# Mutations in a nanobody against ribosomal protein bL21

The target is large ribosomal subunit protein bL21 from Bacteroidota.

Target sequence: MYVIVEIAGFQYKVYQDRFVYIPRLKQKEGENVTFNRVLLLERSGDVTIGTPFIKKIQVIGKVLSHIKSDKIIVFKKKRRKGYQIKQGHRQKLTKLKIISINME

Starting nanobody, numbered sequentially along the chain: EVQLVESGGGLVQPGGSLRLSCTASGMTSSDYIGGWYRQAPGNQRELAATIWGPRTTKYADSVKGRFTISRDKNTVYLQMNSLKPEDTAVYYCHLALIAEGGPGGSYWGQGTQVTVSS

Predicted starting complex, target first:
Amino acid sequence: MYVIVEIAGFQYKVYQDRFVYIPRLKQKEGENVTFNRVLLLERSGDVTIGTPFIKKIQVIGKVLSHIKSDKIIVFKKKRRKGYQIKQGHRQKLTKLKIISINME
Amino acid sequence: EVQLVESGGGLVQPGGSLRLSCTASGMTSSDYIGGWYRQAPGNQRELAATIWGPRTTKYADSVKGRFTISRDKNTVYLQMNSLKPEDTAVYYCHLALIAEGGPGGSYWGQGTQVTVSS
Repeated sequence: MYVIVEIAGFQYKVYQDRFVYIPRLKQKEGENVTFNRVLLLERSGDVTIGTPFIKKIQVIGKVLSHIKSDKIIVFKKKRRKGYQIKQGHRQKLTKLKIISINME
Repeated sequence: EVQLVESGGGLVQPGGSLRLSCTASGMTSSDYIGGWYRQAPGNQRELAATIWGPRTTKYADSVKGRFTISRDKNTVYLQMNSLKPEDTAVYYCHLALIAEGGPGGSYWGQGTQVTVSS
């Protein structure tokens, strides 16, 4: 069983007891967060698509940690022109554990 | 950046057919929920059809049996048969890309006009 949930404008395929990296949330480590923008539910081979959202489904996630990625924006190194290079730009991420997917 | 190009709209008589196409450039994955939305003047944008994977589809009641959504790689199609004046609207392609260890996205086309009139 998985769902596709929209978090901070992005779509994530999530499974209970798995984690995802998402844009940094305001909640502190250990806090639970509820997400209601569920686009799709797969259960035992049966797929439900929302229009665009499925009502009465909640995803409960727990904030495990907040991190910064070491990702550096890749410059257009093949093009020799006066770039302004954004070095040190790191994405702020939250490691979120999916603790439950509730269907009412 | 993902960009969507829609085509296939136009003027058609009642009972006619049109095929809309939406091609996404800049995508490296086929993991997306595809959809066609429509908006008639004075109305809210509504979902007409949606597709996940090759065969999971859902349609608005108003278009069931007349419209068929399909996809091939990064292109989403809407075959519209038995068109009615009530189908007159701007049709928007929508792709919801699934994040696979990185950010996905929600992308909209610019819209293509479909006009059904004699």

All structures and mutation effects described here come from computational prediction, not from measurement.

## Isoleucine 33 to valine, proline 103 to methionine

With Val33 in CDR1 and Met103 in CDR3, the binder ranks lower than the starting design, which remains the reference. Ile33 originally rests against target Ile4 and Leu39, and Pro103 against target Phe10. The variant has no reliable predicted placement. Shortening one side chain or losing proline's rigidity could be responsible.

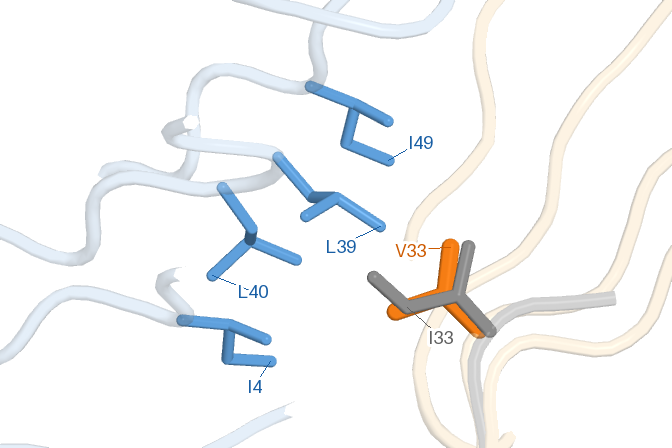
Isoleucine 33 to valine, with the old side chain gray, the new one orange, and target residues including Ile4 and Leu39 blue. Each close-up shows one of several predicted models, with close polar atoms joined by dashes; some don't hold up in repeat predictions, and the text doesn't count them.

## Threonine 57 to alanine, alanine 96 to arginine

Combining Ala57 in CDR2 with Arg96 in CDR3 ranks higher, and both mutations enter the reference. Ala96 contacts only target Gln11, whereas the long, positively charged arginine also reaches Leu39 and forms a salt bridge with Glu6. Position 57 gives up a marginal contact with target Ile49. Elsewhere, binder Asp31 gains a salt bridge to target Lys13, and binder Ile98 meets target Tyr12. Arginine is the likelier contributor, although this pair does not isolate it.

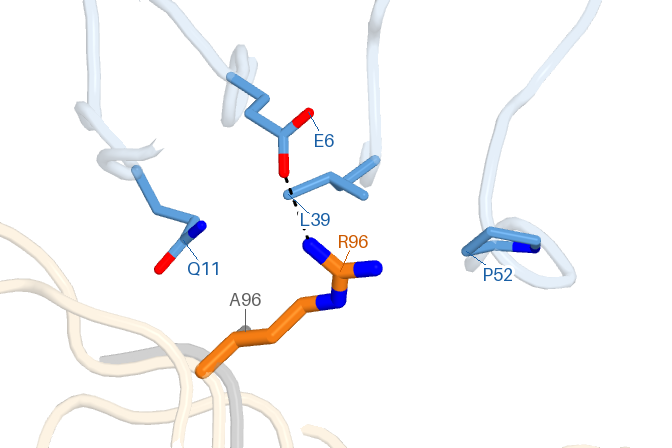
Alanine 96 to arginine, with target Glu6, Gln11 and Leu39.

## Isoleucine 33 to tyrosine

Tyrosine at CDR1 position 33 ranks far below the reference. Isoleucine fits against target Ile4 and Leu39, but the tyrosine variant cannot be placed with confidence. Its rigid ring and polar hydroxyl may be too much for this aliphatic patch to accommodate.

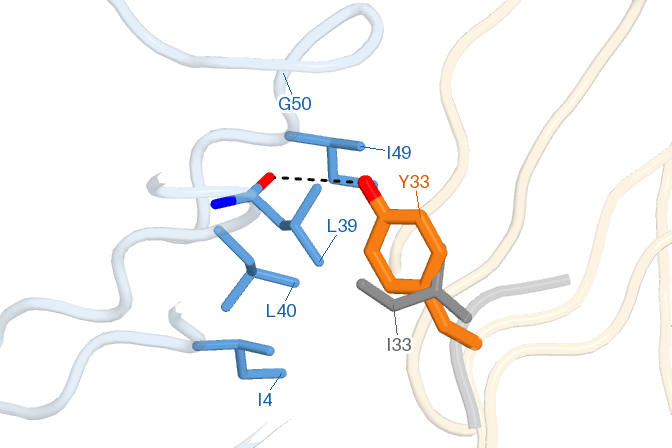
Isoleucine 33 to tyrosine, beside target Ile4, Leu39 and Leu40.

## Tryptophan 52 to isoleucine, glycine 105 to tryptophan

The variant carrying Ile52 in CDR2 and Trp105 in CDR3 ranks far worse. In the reference, Trp52 hydrogen-bonds to target Tyr2 and lies against Ile4, Lys13 and Leu40, while Gly105 only grazes target Phe10 and Gln11. No dependable complex emerges, perhaps because a broad ring is lost at one site or added at the other.

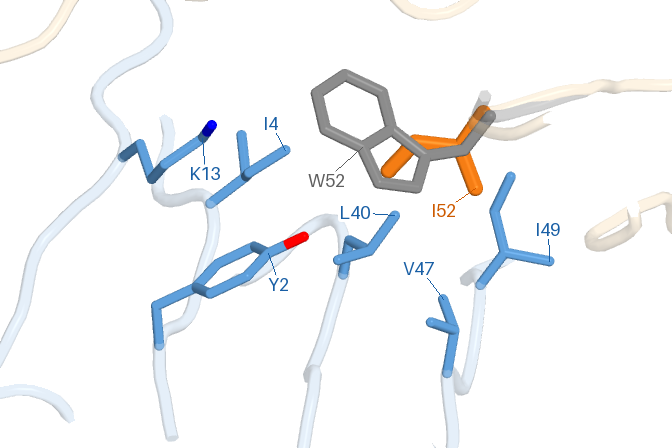
Tryptophan 52 to isoleucine, overlaid on the earlier design's pose, with target Tyr2, Ile4, Lys13 and Leu40.

## Threonine 50 to lysine, isoleucine 98 to tryptophan

Introducing Lys50 in CDR2 and Trp98 in CDR3 lowers the ranking sharply. Thr50 sits against target Ile49, and Ile98 against target Ile4, Gln11 and Tyr12. Both replacements are larger, and lysine brings charge to a nonpolar contact. Crowding is plausible, but the variant's geometry is too uncertain to show it.

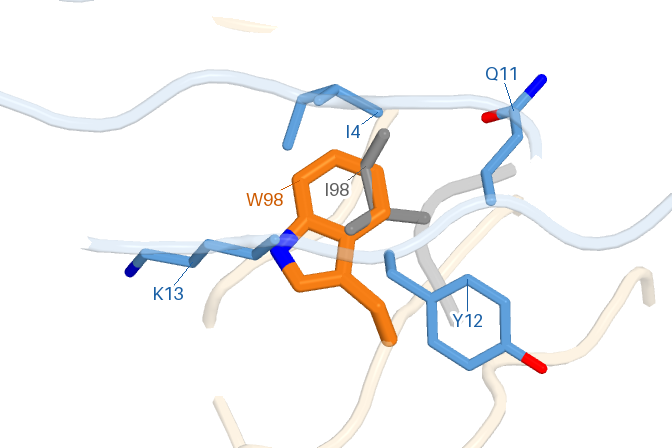
Isoleucine 98 to tryptophan, near target Ile4, Gln11 and Tyr12.

## Arginine 96 to histidine, glycine 105 to aspartate

Together, His96 and Asp105 in CDR3 rank much lower than the reference. They replace the arginine that pairs with target Glu6 and a glycine at the edge of the interface, and the new contacts cannot be assigned. Histidine, being shorter and mostly neutral, is unlikely to sustain the salt bridge, though aspartate may carry its own cost.

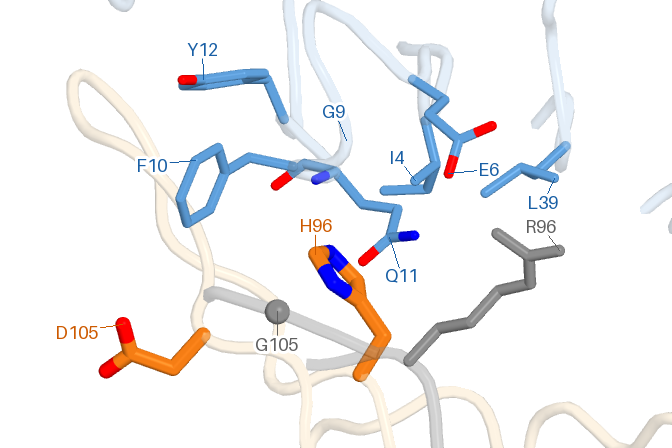
Arginine 96 to histidine and glycine 105 to aspartate, with target Glu6, Phe10 and Gln11.

## Arginine 96 to lysine, alanine 99 to proline

A CDR3 bearing Lys96 and Pro99 ranks far worse. Lysine keeps the charge and the contact with target Gln11, yet loses Glu6 and Leu39. Proline, which has no backbone amide hydrogen, retains neither Ala99's backbone hydrogen bond with target Gln11 nor its contact with Tyr12.

Binder Leu97 and Gly104 bond to Gln11 instead, and Pro103 meets Tyr12, suggesting a shifted loop. Binder Asp31 and Trp52 also lose target Lys13, and Trp52 loses its bond to target Tyr2.

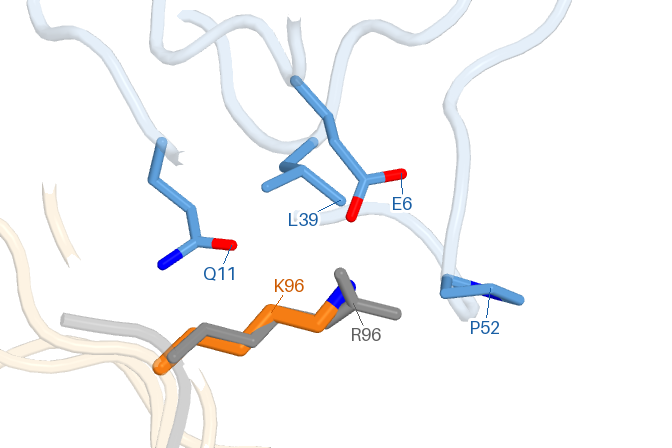
Arginine 96 to lysine, beside target Glu6, Gln11 and Leu39.

## Tryptophan 52 to histidine

On its own, histidine at CDR2 position 52 ranks far lower. Tryptophan spans target Tyr2, Ile4, Lys13 and Leu40, whereas the variant finds no convincing position. Histidine can also form hydrogen bonds, so the loss probably reflects its smaller, more polar ring.

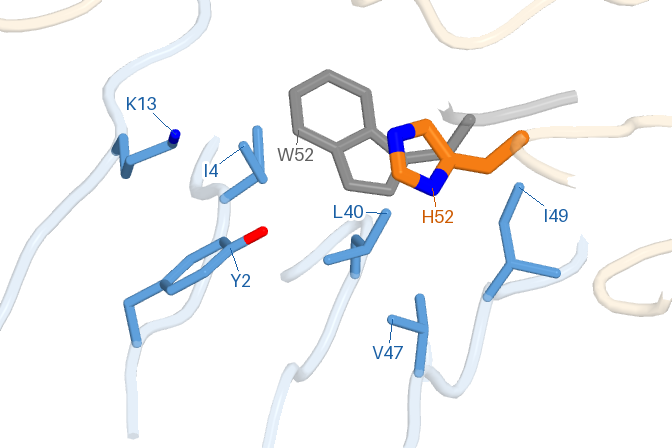
Tryptophan 52 to histidine, among target Tyr2, Ile4, Lys13 and Leu40.

## Isoleucine 33 to glutamate, serine 106 to aspartate

The ranking falls steeply with Glu33 in CDR1 and Asp106 in CDR3. Ser106 has no consistent target contact, while Ile33 lies on target Ile4 and Leu39. Burying a carboxylate against those hydrophobic residues is the more obvious liability, but no trustworthy complex is available to support that reading.

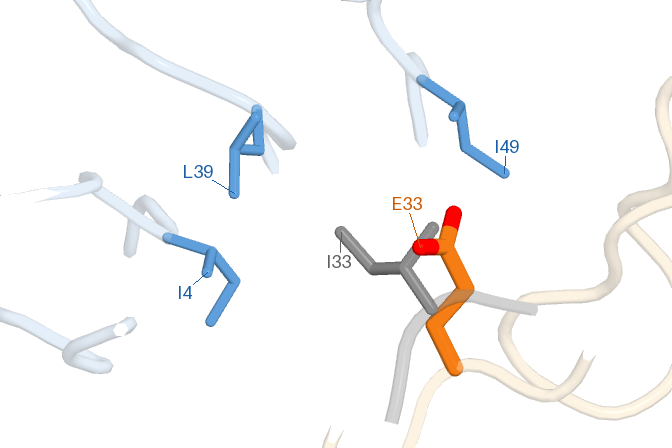
Isoleucine 33 to glutamate, near target Ile4 and Leu39.

## Isoleucine 33 to methionine

Methionine at CDR1 position 33 ranks about level with the reference, so isoleucine stays. Met33 preserves the contacts with target Ile4 and Leu39 and adds Leu40, while binder Lys58 regains the starting design's hydrogen bond to the target Ile49 backbone. A flexible nonpolar chain appears to be tolerated, but the additional contacts bring no clear advantage.

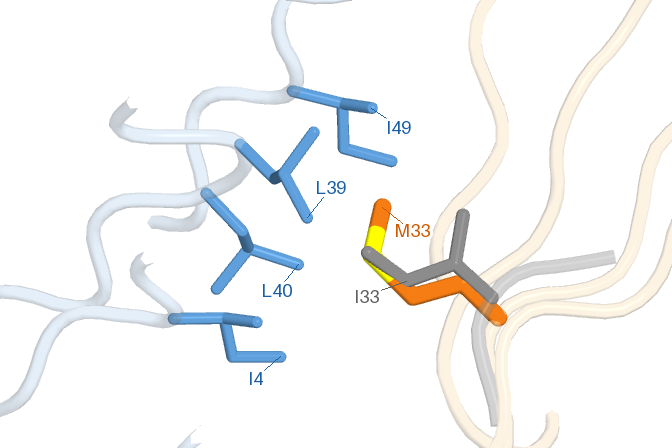
Isoleucine 33 to methionine, with target Ile4, Leu39 and Leu40.

## Isoleucine 51 to tryptophan, threonine 56 to methionine

Placing Trp51 and Met56 in CDR2 gives a variant that ranks much worse. Ile51 only brushes target Ile49, while Thr56 rests on target Val47 and Ile49. The added bulk might distort CDR2, although the variant's uncertain placement leaves the cause unresolved.

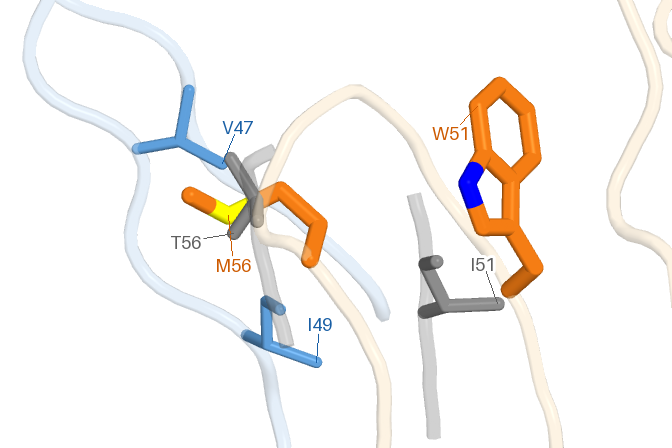
Isoleucine 51 to tryptophan and threonine 56 to methionine, beside target Val47 and Ile49.

## Threonine 28 to isoleucine, threonine 56 to asparagine

With Ile28 in CDR1 and Asn56 in CDR2, the variant ranks better and becomes the reference. Position 28 makes no persistent target contact before or after. Asn56 keeps threonine's contact with target Val47 but drops Ile49, so the local contacts do not explain the gain. The benefit may be indirect: binder Lys58 now hydrogen-bonds to the target Ile49 backbone, and the backbone of binder Leu97 to target Gln11. Neither mutation can be credited alone.

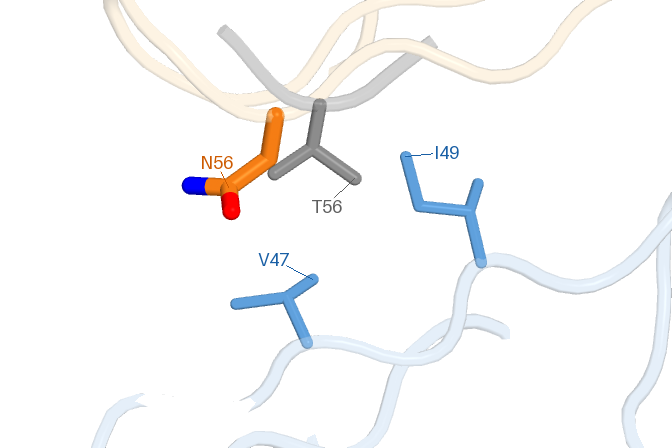
Threonine 56 to asparagine, with target Val47 and Ile49.

## Tryptophan 52 to tyrosine

Tyrosine at CDR2 position 52 ranks higher and is carried forward. In the outgoing reference, Trp52 hydrogen-bonds to target Tyr2 and contacts Tyr2, Ile4, Leu40 and Val47. Tyr52 retains Ile4 and Leu40 and hydrogen-bonds to target Lys13 instead. Its ring seems large enough to cover the hydrophobic patch, while its hydroxyl offers a suitable partner for the lysine.

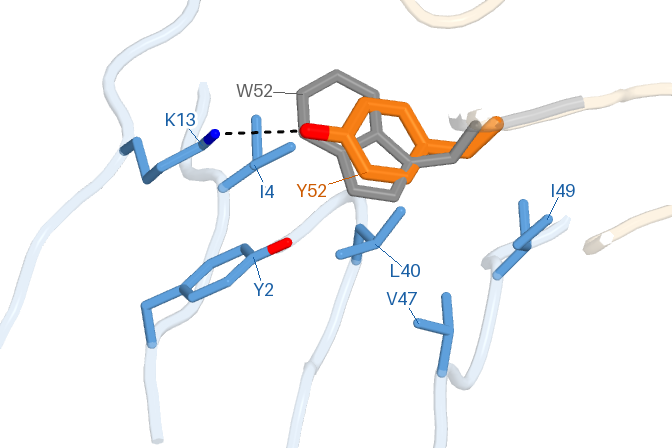
Tryptophan 52 to tyrosine, among target Tyr2, Ile4, Lys13 and Leu40.

## Isoleucine 98 to valine

Valine at CDR3 position 98 leaves the ranking essentially unchanged and is not adopted. Both side chains touch target Ile4, and valine also meets Lys13. The extra carbon of isoleucine therefore appears dispensable.

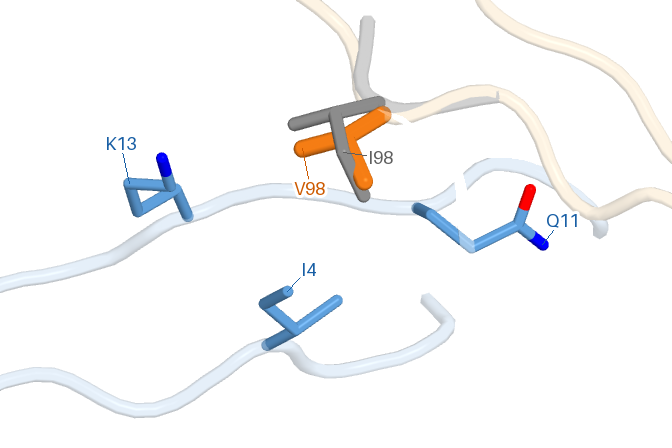
Isoleucine 98 to valine, near target Ile4, Gln11 and Lys13.

## Tyrosine 52 to leucine, arginine 96 to histidine

Paired, Leu52 in CDR2 and His96 in CDR3 rank far below the reference. The mutations remove both the tyrosine that bonds to target Lys13 and the arginine that pairs with target Glu6, and no credible arrangement is predicted. Either loss could account for the drop.

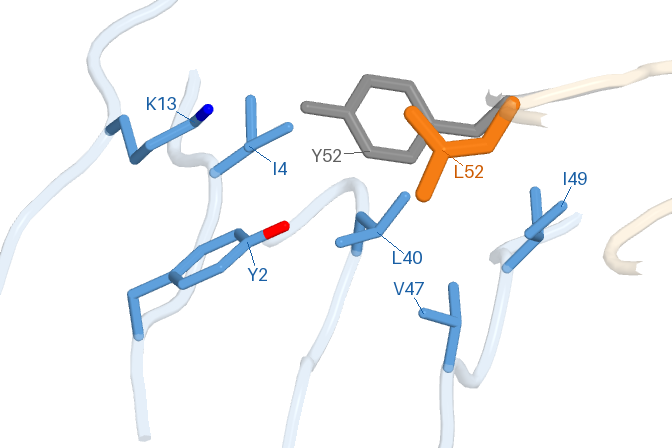
Tyrosine 52 to leucine, overlaid on the earlier design's pose, with target Ile4, Lys13 and Leu40.

## Lysine 58 to valine, arginine 96 to isoleucine

The binder ranks much lower with Val58 in CDR2 and Ile96 in CDR3. Valine touches target Ile49 but lacks lysine's hydrogen bond to that residue's backbone and its contact with Thr51. Isoleucine keeps target Gln11 while losing Leu39 and the Glu6 salt bridge. Binder Ile33 also trades target Leu39 for Leu40, and binder Leu97 loses its bond to Gln11. Nonpolar packing seems a poor substitute for these polar interactions.

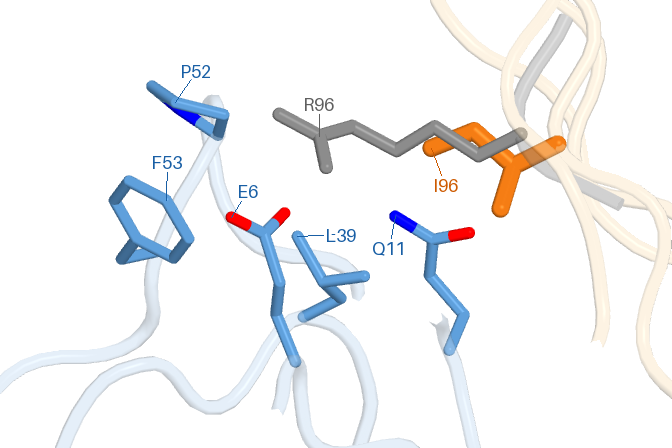
Arginine 96 to isoleucine, beside target Glu6, Gln11 and Leu39.

## Alanine 57 to threonine

Restoring threonine at CDR2 position 57 ranks about the same, and the reference keeps alanine. Either residue merely skims target Ile49, although binder Ile98 picks up a contact with target Gln11. This neutral reversal suggests that Arg96 accounts for the earlier gain it shares with Ala57.

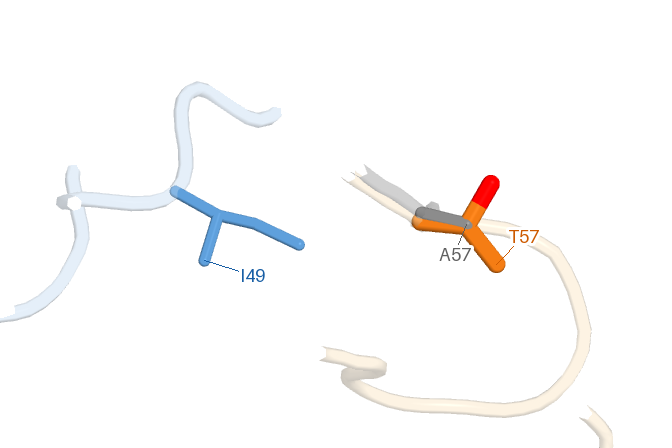
Alanine 57 to threonine, next to target Ile49.

## Isoleucine 33 to leucine, tyrosine 52 to valine

A variant with Leu33 in CDR1 and Val52 in CDR2 ranks far worse. Ile33 and Tyr52 share target Ile4 and cover Leu39 and Leu40 respectively, but the mutated binder cannot be positioned reliably. Losing the large ring would fit the other results at position 52, though leucine's different branching may also matter.

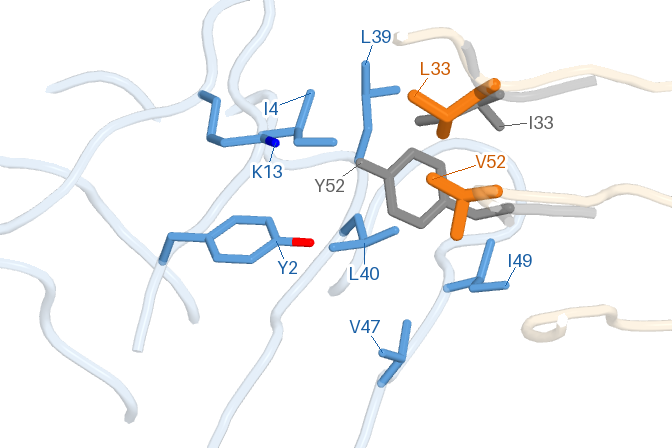
Isoleucine 33 to leucine and tyrosine 52 to valine, with target Ile4, Lys13, Leu39 and Leu40.

## The final design and the target's preferences

The best design carries threonine 28 to isoleucine, tryptophan 52 to tyrosine, threonine 56 to asparagine, threonine 57 to alanine and alanine 96 to arginine. It ranks far higher than the start, and its interface is predicted with moderate confidence.

Final sequence: EVQLVESGGGLVQPGGSLRLSCTASGMISSDYIGGWYRQAPGNQRELAATIYGPRNAKYADSVKGRFTISRDKNTVYLQMNSLKPEDTAVYYCHLRLIAEGGPGGSYWGQGTQVTVSS

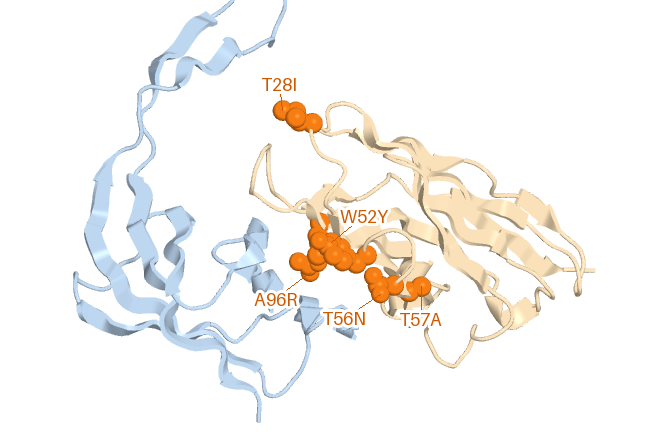
The final complex, with the target pale blue, the binder pale orange and side chains that differ from the start as orange spheres.

The predictions favor a binder that covers target Ile4, Leu39 and Leu40 with nonpolar surface and supplies polar partners nearby. Binder position 52 does best with a large aromatic ring, tyrosine ahead of tryptophan. Position 33 suits isoleucine or methionine, and position 98 isoleucine or valine.

Around that patch, the favored design pairs binder Arg96 with target Glu6, binder Asp31 and Tyr52 with target Lys13, and binder Lys58 with the target Ile49 backbone. Its CDR3 backbone bonds to target Gln11 at positions 97 and 99.

The clearest predicted choices to avoid in the binder are tyrosine at 33 and histidine at 52. Evidence from paired mutations also argues, less directly, against charge at 33, aliphatic residues at 52, replacing Arg96 or Lys58, proline at 99, and added bulk at 50, 51 or 98.